Q: The target is a DUF2922 domain-containing protein from Anaerococcus: MNTKILKLSFKDSKGKGKMVSINHPKADLNDQIVKSQMQAMVDSKVLQTKDEKVTGLNKAYMENISRDDFNLG

The starting binder is a nanobody: QVQLQESGGGLVQPGGSLRLSCAASGFTSSGDFMSWVRQAPGEGREWVSSINVVLGAIFYAKSVKGRFTIARDNVKNTLYLLMDSLKSDDTAVYYCAKGPGFHSPDFDSWGQGTQVTVSS

Predicted complex (target, then binder):
Amino acid sequence: MNTKILKLSFKDSKGKGKMVSINHPKADLNDQIVKSQMQAMVDSKVLQTKDEKVTGLNKAYMENISRDDFNLG
Amino acid sequence: QVQLQESGGGLVQPGGSLRLSCAASGFTSSGDFMSWVRQAPGEGREWVSSINVVLGAIFYAKSVKGRFTIARDNVKNTLYLLMDSLKSDDTAVYYCAKGPGFHSPDFDSWGQGTQVTVSS
Repeated sequence: MNTKILKLSFKDSKGKGKMVSINHPKADLNDQIVKSQMQAMVDSKVLQTKDEKVTGLNKAYMENISRDDFNLG
Repeated sequence: QVQLQESGGGLVQPGGSLRLSCAASGFTSSGDFMSWVRQAPGEGREWVSSINVVLGAIFYAKSVKGRFTIARDNVKNTLYLLMDSLKSDDTAVYYCAKGPGFHSPDFDSWGQGTQVTVSS
């Protein structure tokens, strides 16, 4: 069983990271789409935590998680 | 231009559940957020939840996290809000909105709203 999770990391005004995880990401993402939508999230202020605003982009990556189950019975 | 039509509101007892729907029609631009916003009698509008329609990132207001679930059907172009564990404080007109952000000045389109009433 394979699971893909898109991970988006942002910086706040104090330099701490903020992580957003997206389950079941679309298959045809590219750098420009991901970057533009991360910037839209910054501009929308949906990522604001406490009194600090998210101010920039840090990194984005796809996590691929595979699971092979044993048969117990 | 996007036209938004909410439905699924109603009267429900505390602890109950309700599912709101928002049908979107008309011309749409890419890169938008779809959101639920509510307004209680005599109060300002309160953001509830949003989804980034391009990446699928989902965000909730603290007051509803863990109780409400936002979802979108890309094929039907329909936004849902599944509300569980409803409280009297959730009583409001619920609006569907679309735009580049979640603040009222940032929304391009609003629906007419659907009433949710939670009372014993």

How does it sit, numbering each chain sequentially?

A: CDR2 supplies most contacts. Binder N52 hydrogen-bonds to target Q37, while V54, L55, A57 and F59 together cover target I22, L29, Q37, M41, V46 and L47. Binder F33 in CDR1 rests on the helix bearing target A40, M41 and S44, and F102 in CDR3 meets the adjoining loop. All structures and binding effects here come from computation rather than measurement.

Q: Binder G56 grazes target I22. With the replacement G56->R, does the binder hold on any differently?

A: Yes, it is predicted to lose much of its hold, and no reliable pose emerges. Arginine's positive charge may be unwelcome near target K26.

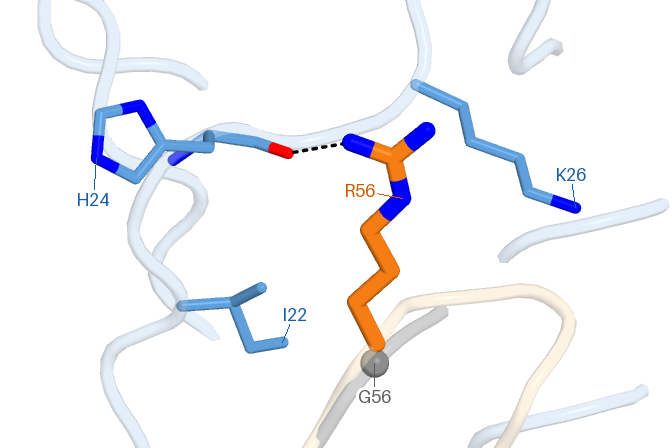
G56->R near target I22, H24 and K26, with the old side chain gray, the new one orange and target residues blue. The close-ups each come from a single predicted structure, whose polar contacts are dashed; the description keeps to bonds found in a majority of the models.

Q: Binder V54 touches target Q37, I58 has no steady partner, F102 meets target K45 and V46, and H103 grazes S44 and K45. Are V54->I, I58->E, F102->M and H103->G together likely to reinforce the interaction?

A: Yes, it is predicted to be reinforced, making this the best design so far. M102 lies against target M41, S44, V46 and L47, with a backbone hydrogen bond to S44. I54 keeps target Q37, while E58 and G103 make only glancing contacts. Flexible methionine may fit this nonpolar patch better, though no replacement can take sole credit.

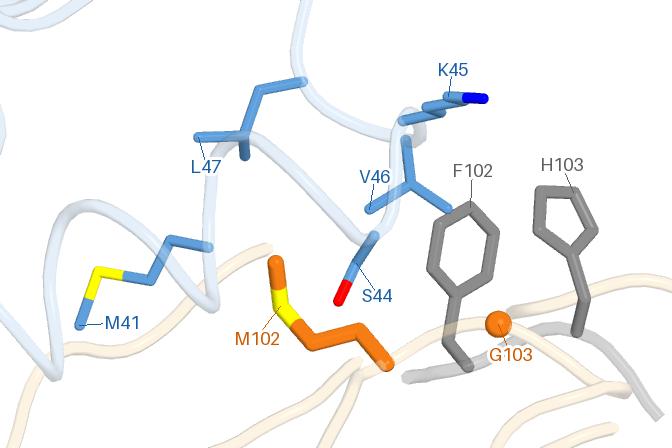
F102->M and H103->G beside target M41, S44, V46 and L47.

Q: Binder V53 has a backbone hydrogen bond to target K26, and I54, M102 and G103 sit as just described. Is binding impaired by V53->I, I54->Y, M102->F and G103->H?

A: Yes, predicted binding is impaired. Y54 adds target I33, but I53 loses its bond, and F102 lacks target M41, L47 and the bond to S44. Either set of losses could contribute.

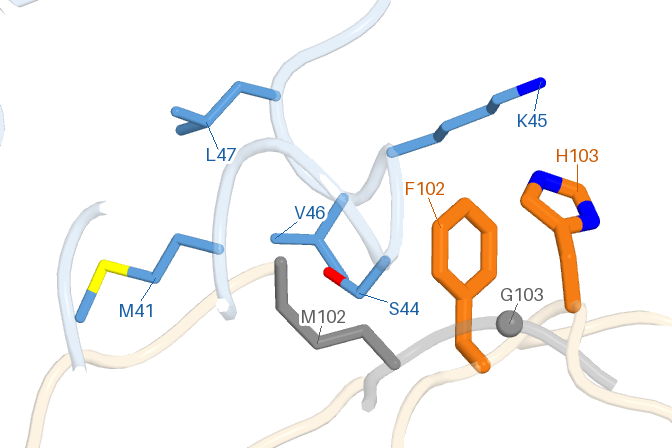
M102->F and G103->H beside target M41, S44, V46 and L47.

Q: Back at binder G56, which skims target I22, does binding go down after G56->L?

A: No, predicted binding goes up, and L56 is carried forward. It rests against target K26, probably using the nonpolar stretch of the lysine side chain.

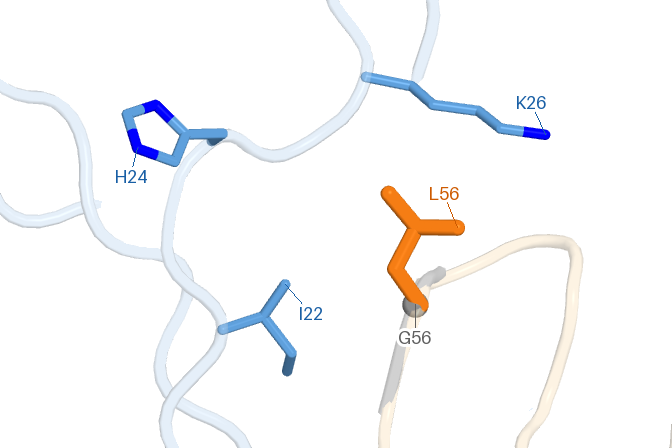
G56->L near target I22, H24 and K26.

Q: Binder S30 has no steady target contact. Does S30->G change the hold?

A: Not really; the modelled hold is about the same, so S30 stays. Glycine finds no partner either.

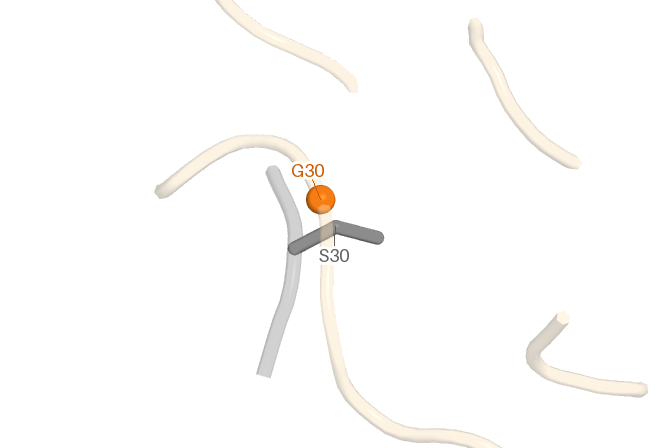
S30->G, with no target residue close enough to draw.

Q: Binder L55 nestles among target L8, L29, V34, Q37 and M41. Is L55->Y likely to reinforce the interaction?

A: No, it is predicted to be badly undermined, with no dependable pose. This largely nonpolar pocket probably cannot accommodate a broad aromatic ring.

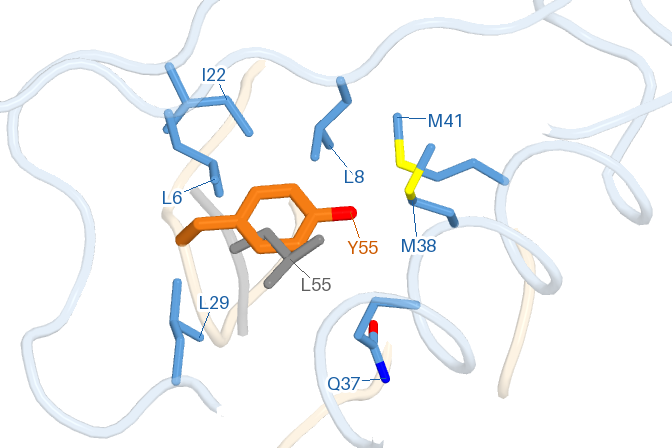
L55->Y among target L8, L29, Q37 and M41.

Q: Binder L55 fills that pocket, D32 hydrogen-bonds to target Q37, and G103 and D106 brush target S44. Do D32->K, L55->H, G103->L and D106->N impair binding?

A: Yes, severely in the prediction, and the pose is uncertain. Polar histidine in the pocket is a plausible cause, as is losing D32, but this trial cannot separate them.

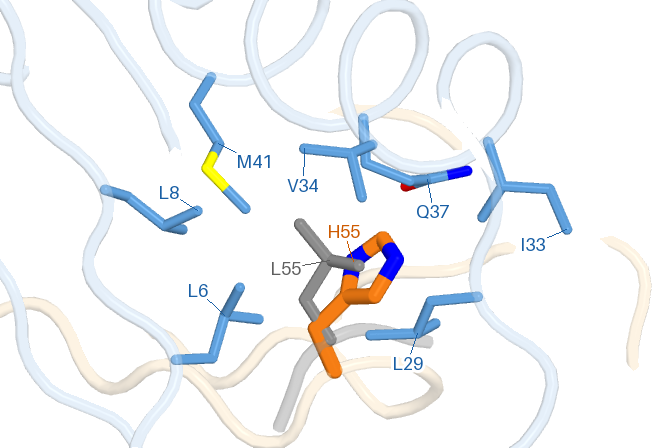
L55->H, laid onto the earlier design's pose, among target L8, L29, V34 and M41.

Q: Binder I54 and L56 flank L55, touching target Q37 and K26 respectively, while G103 skims target S44 and V46. Does binding fall with I54->V, L55->F, L56->G and G103->Y?

A: Yes, predicted binding falls steeply, again without a trustworthy pose. Another ring at position 55 fits the idea of a cramped pocket, although the other replacements may share the blame.

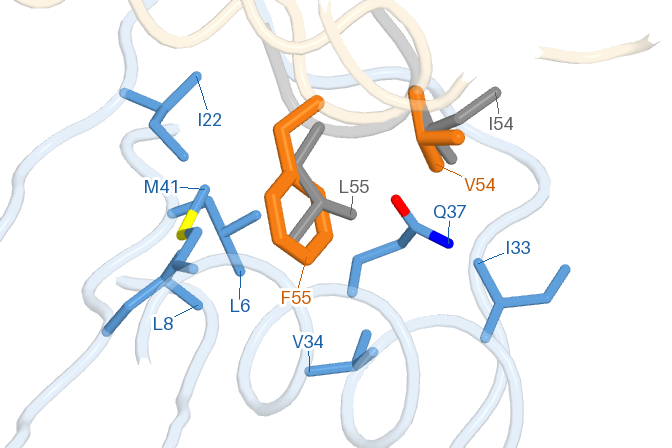
L55->F and I54->V near target L8, V34, Q37 and M41.

Q: Binder M102 spans target M41, S44, V46 and L47. Does M102->P alter the hold?

A: Yes, the predicted hold weakens. Proline keeps only target V46 and loses the backbone hydrogen bond. Its short ring probably cannot reach across the patch.

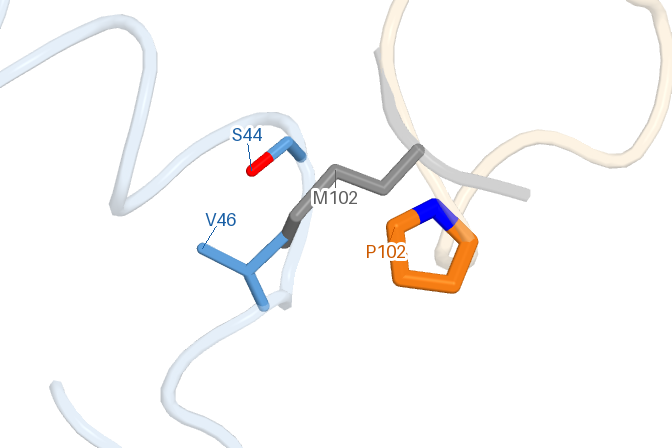
M102->P near target S44 and V46, with the old binder laid onto the new pose.

Q: Binder I54 leans on target Q37. Is I54->S likely to strengthen the interaction?

A: No, it is expected to be much weaker. Serine still touches Q37, but binder L55 loses target L8 and M41. Isoleucine's bulk may help seat its neighbor.

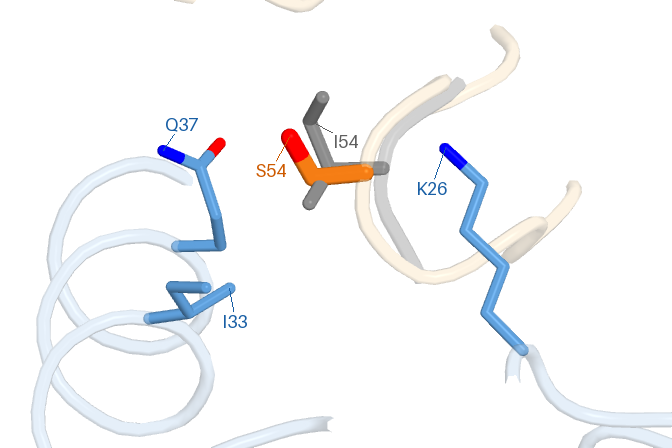
I54->S near target K26, I33 and Q37.

Q: Binder D106 just brushes target S44. Is binding impaired by D106->N alone?

A: No, predicted binding is preserved, and D106 stays. Asparagine makes the same faint contact, suggesting that the charge matters little.

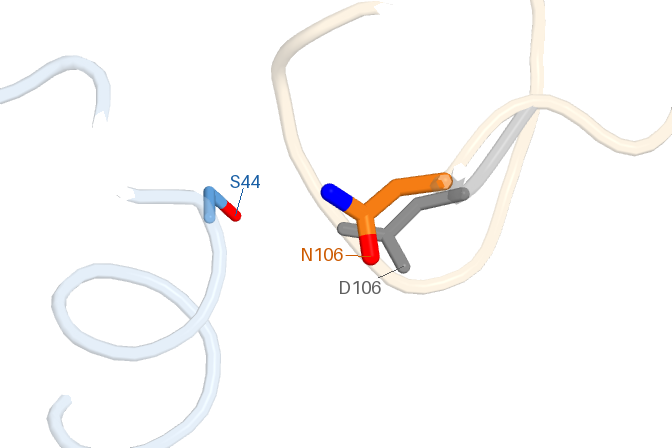
D106->N beside target S44.

Q: Returning to binder M102 and its patch from target M41 to L47, does binding drop with M102->L?

A: Yes, computed binding drops. Leucine retains only target V46. Being nonpolar seems insufficient here, and methionine's longer, unbranched shape probably matters.

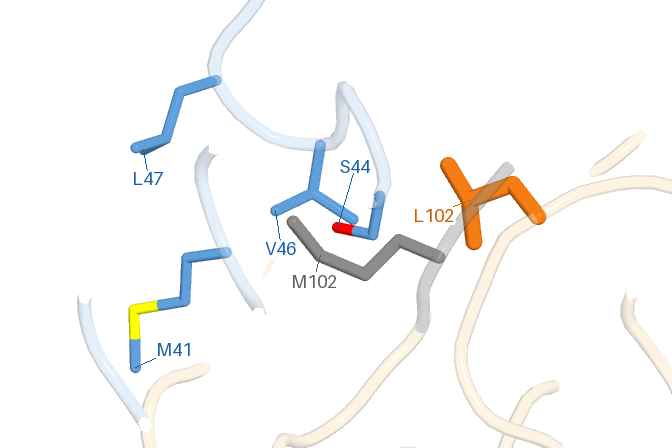
M102->L beside target M41, S44, V46 and L47.

Q: Binder F59 covers target V20, M41 and L47. If we swap in F59->L, does it hold differently?

A: Yes, it is predicted to hold better, and this becomes the best design so far. Leucine keeps the same partners, while binder W47 gains target L47 and binder L55 loses target M41. The smaller side chain may let the framework settle closer.

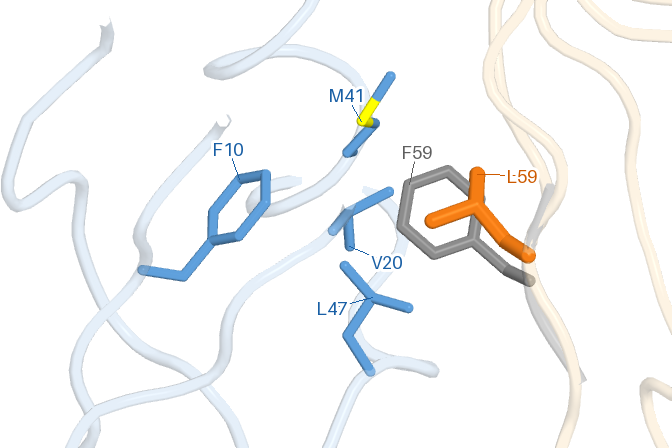
F59->L among target F10, V20, M41 and L47.

Q: Binder N52 hydrogen-bonds to target Q37, L56 touches target K26, and G103 and D106 graze target S44. Are N52->D, L56->I, G103->E and D106->E likely to reinforce the interaction?

A: No, it is predicted to be undermined. Those partners remain, and E106 even hydrogen-bonds to S44, though binder L55 loses target L8. The contacts do not clearly explain the decline; partly burying a charge at position 52 is one possibility.

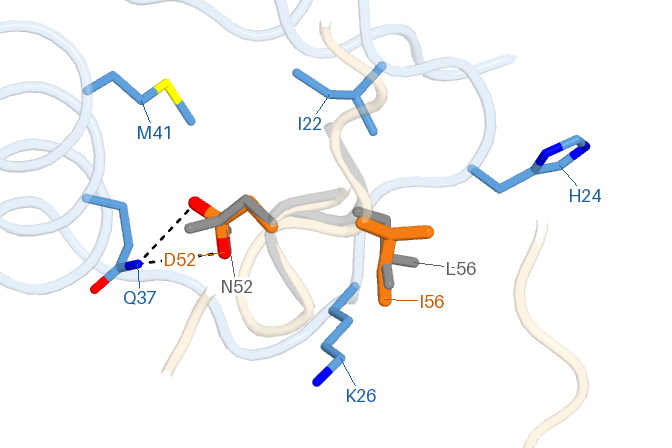
N52->D and L56->I near target K26, Q37 and M41.

Q: Binder S30 still lacks a steady partner. Does S30->G impair binding now that L59 is present?

A: No, modelled binding is again preserved, and S30 is retained. The position seems too remote from the target to matter.

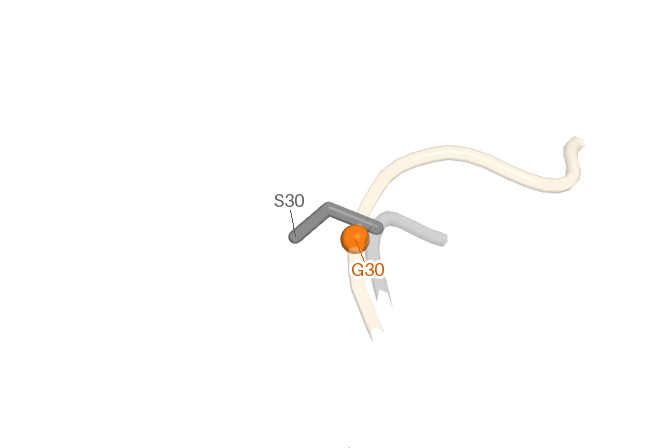
S30->G, with no target residue near enough to show.

Q: Binder P100 only skims target A40. Does binding go down after P100->G?

A: Yes, predicted binding drops sharply, leaving no reliable pose. So faint a contact hardly explains that. Proline may brace CDR3 in a shape that flexible glycine cannot maintain.

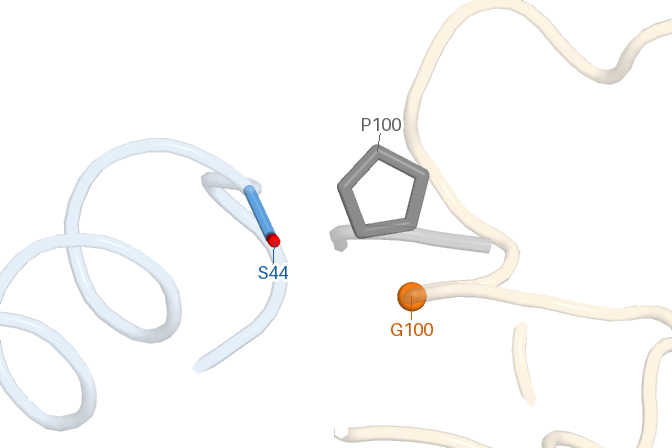
P100->G, laid onto the earlier design's pose, near target S44.

Q: Binder M102 still spans target M41, S44, V46 and L47. With L59 present, does M102->L change the hold?

A: Yes, the predicted hold loosens again. This time leucine keeps target S44, V46 and the backbone hydrogen bond, which points to the missing M41 and L47 contacts as the likely cost.

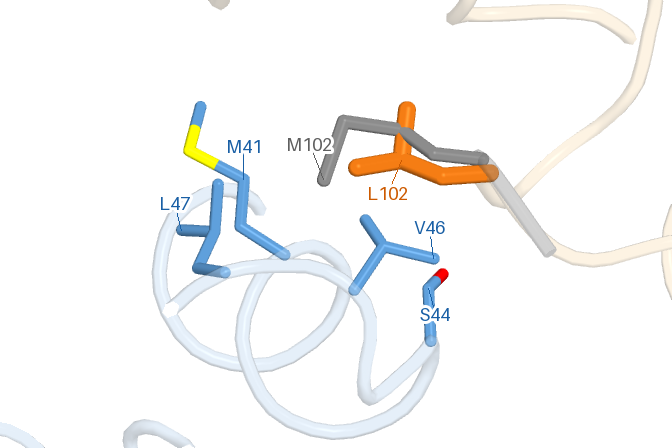
M102->L near target M41, S44, V46 and L47.

Q: Binder I54 meets target K26 and Q37, L59 covers target V20, M41 and L47, M102 spans its patch, and G103 grazes target S44. Are I54->V, L59->F, M102->F and G103->D likely to reinforce the interaction?

A: No, it is predicted to be greatly undermined. V54 loses the backbone bond to target K26, F102 misses target M41 and L47, F59 trades target V20 for V46, and D103 has no steady partner. Undoing the favorable L59 probably contributes, alongside these other losses.

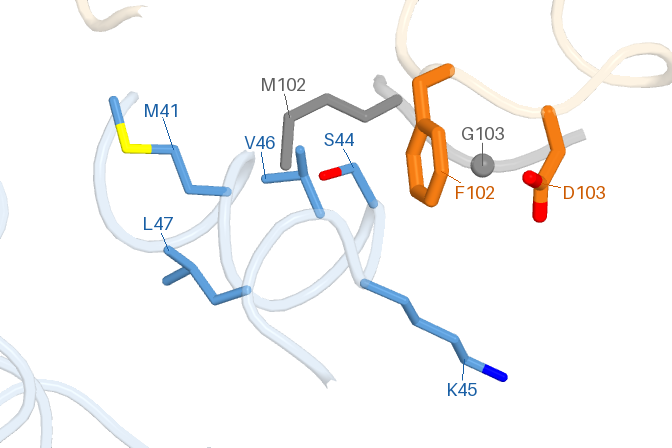
M102->F and G103->D beside target M41, S44, K45, V46 and L47.

Q: Which design comes out best overall?

A: The one carrying V54->I, G56->L, I58->E, F59->L, F102->M and H103->G. It has a confidently modelled interface and is predicted to bind far better than the start.

Its sequence is: QVQLQESGGGLVQPGGSLRLSCAASGFTSSGDFMSWVRQAPGEGREWVSSINVILLAELYAKSVKGRFTIARDNVKNTLYLLMDSLKSDDTAVYYCAKGPGMGSPDFDSWGQGTQVTVSS

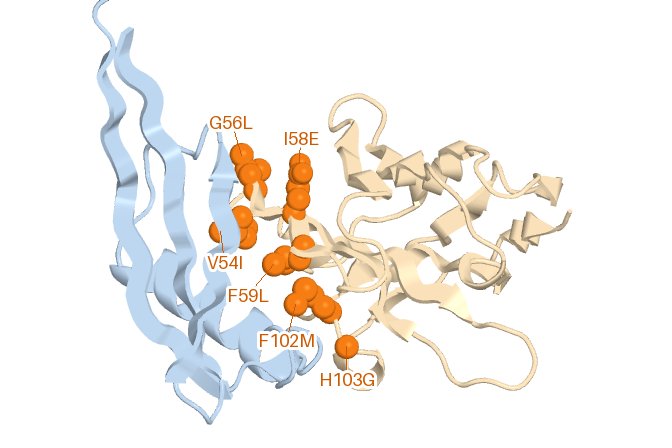
The final complex, with the target pale blue, the binder pale orange and side chains that differ from the start as orange spheres.

Q: What does this target want from a binder?

A: The predictions favor well-fitted, nonaromatic hydrophobic side chains at several binder positions. In CDR2, that means leucine at 55 in the pocket around target L8, L29 and V34, isoleucine beside it at 54, leucine at 56 against target K26, and leucine at 59 over target V20, M41 and L47. In CDR3, they favor methionine at 102, reaching target M41 and L47, and proline at 100, probably for loop shape. Binder D32 and N52 add hydrogen bonds to target Q37, and binder F33 and W47 add packing, though no trial isolates their worth.

The predictions disfavor rings at 55, arginine at 56, serine at 54, glycine at 100, and leucine or proline at 102. Mild replacements at binder positions 30 and 106 make little predicted difference.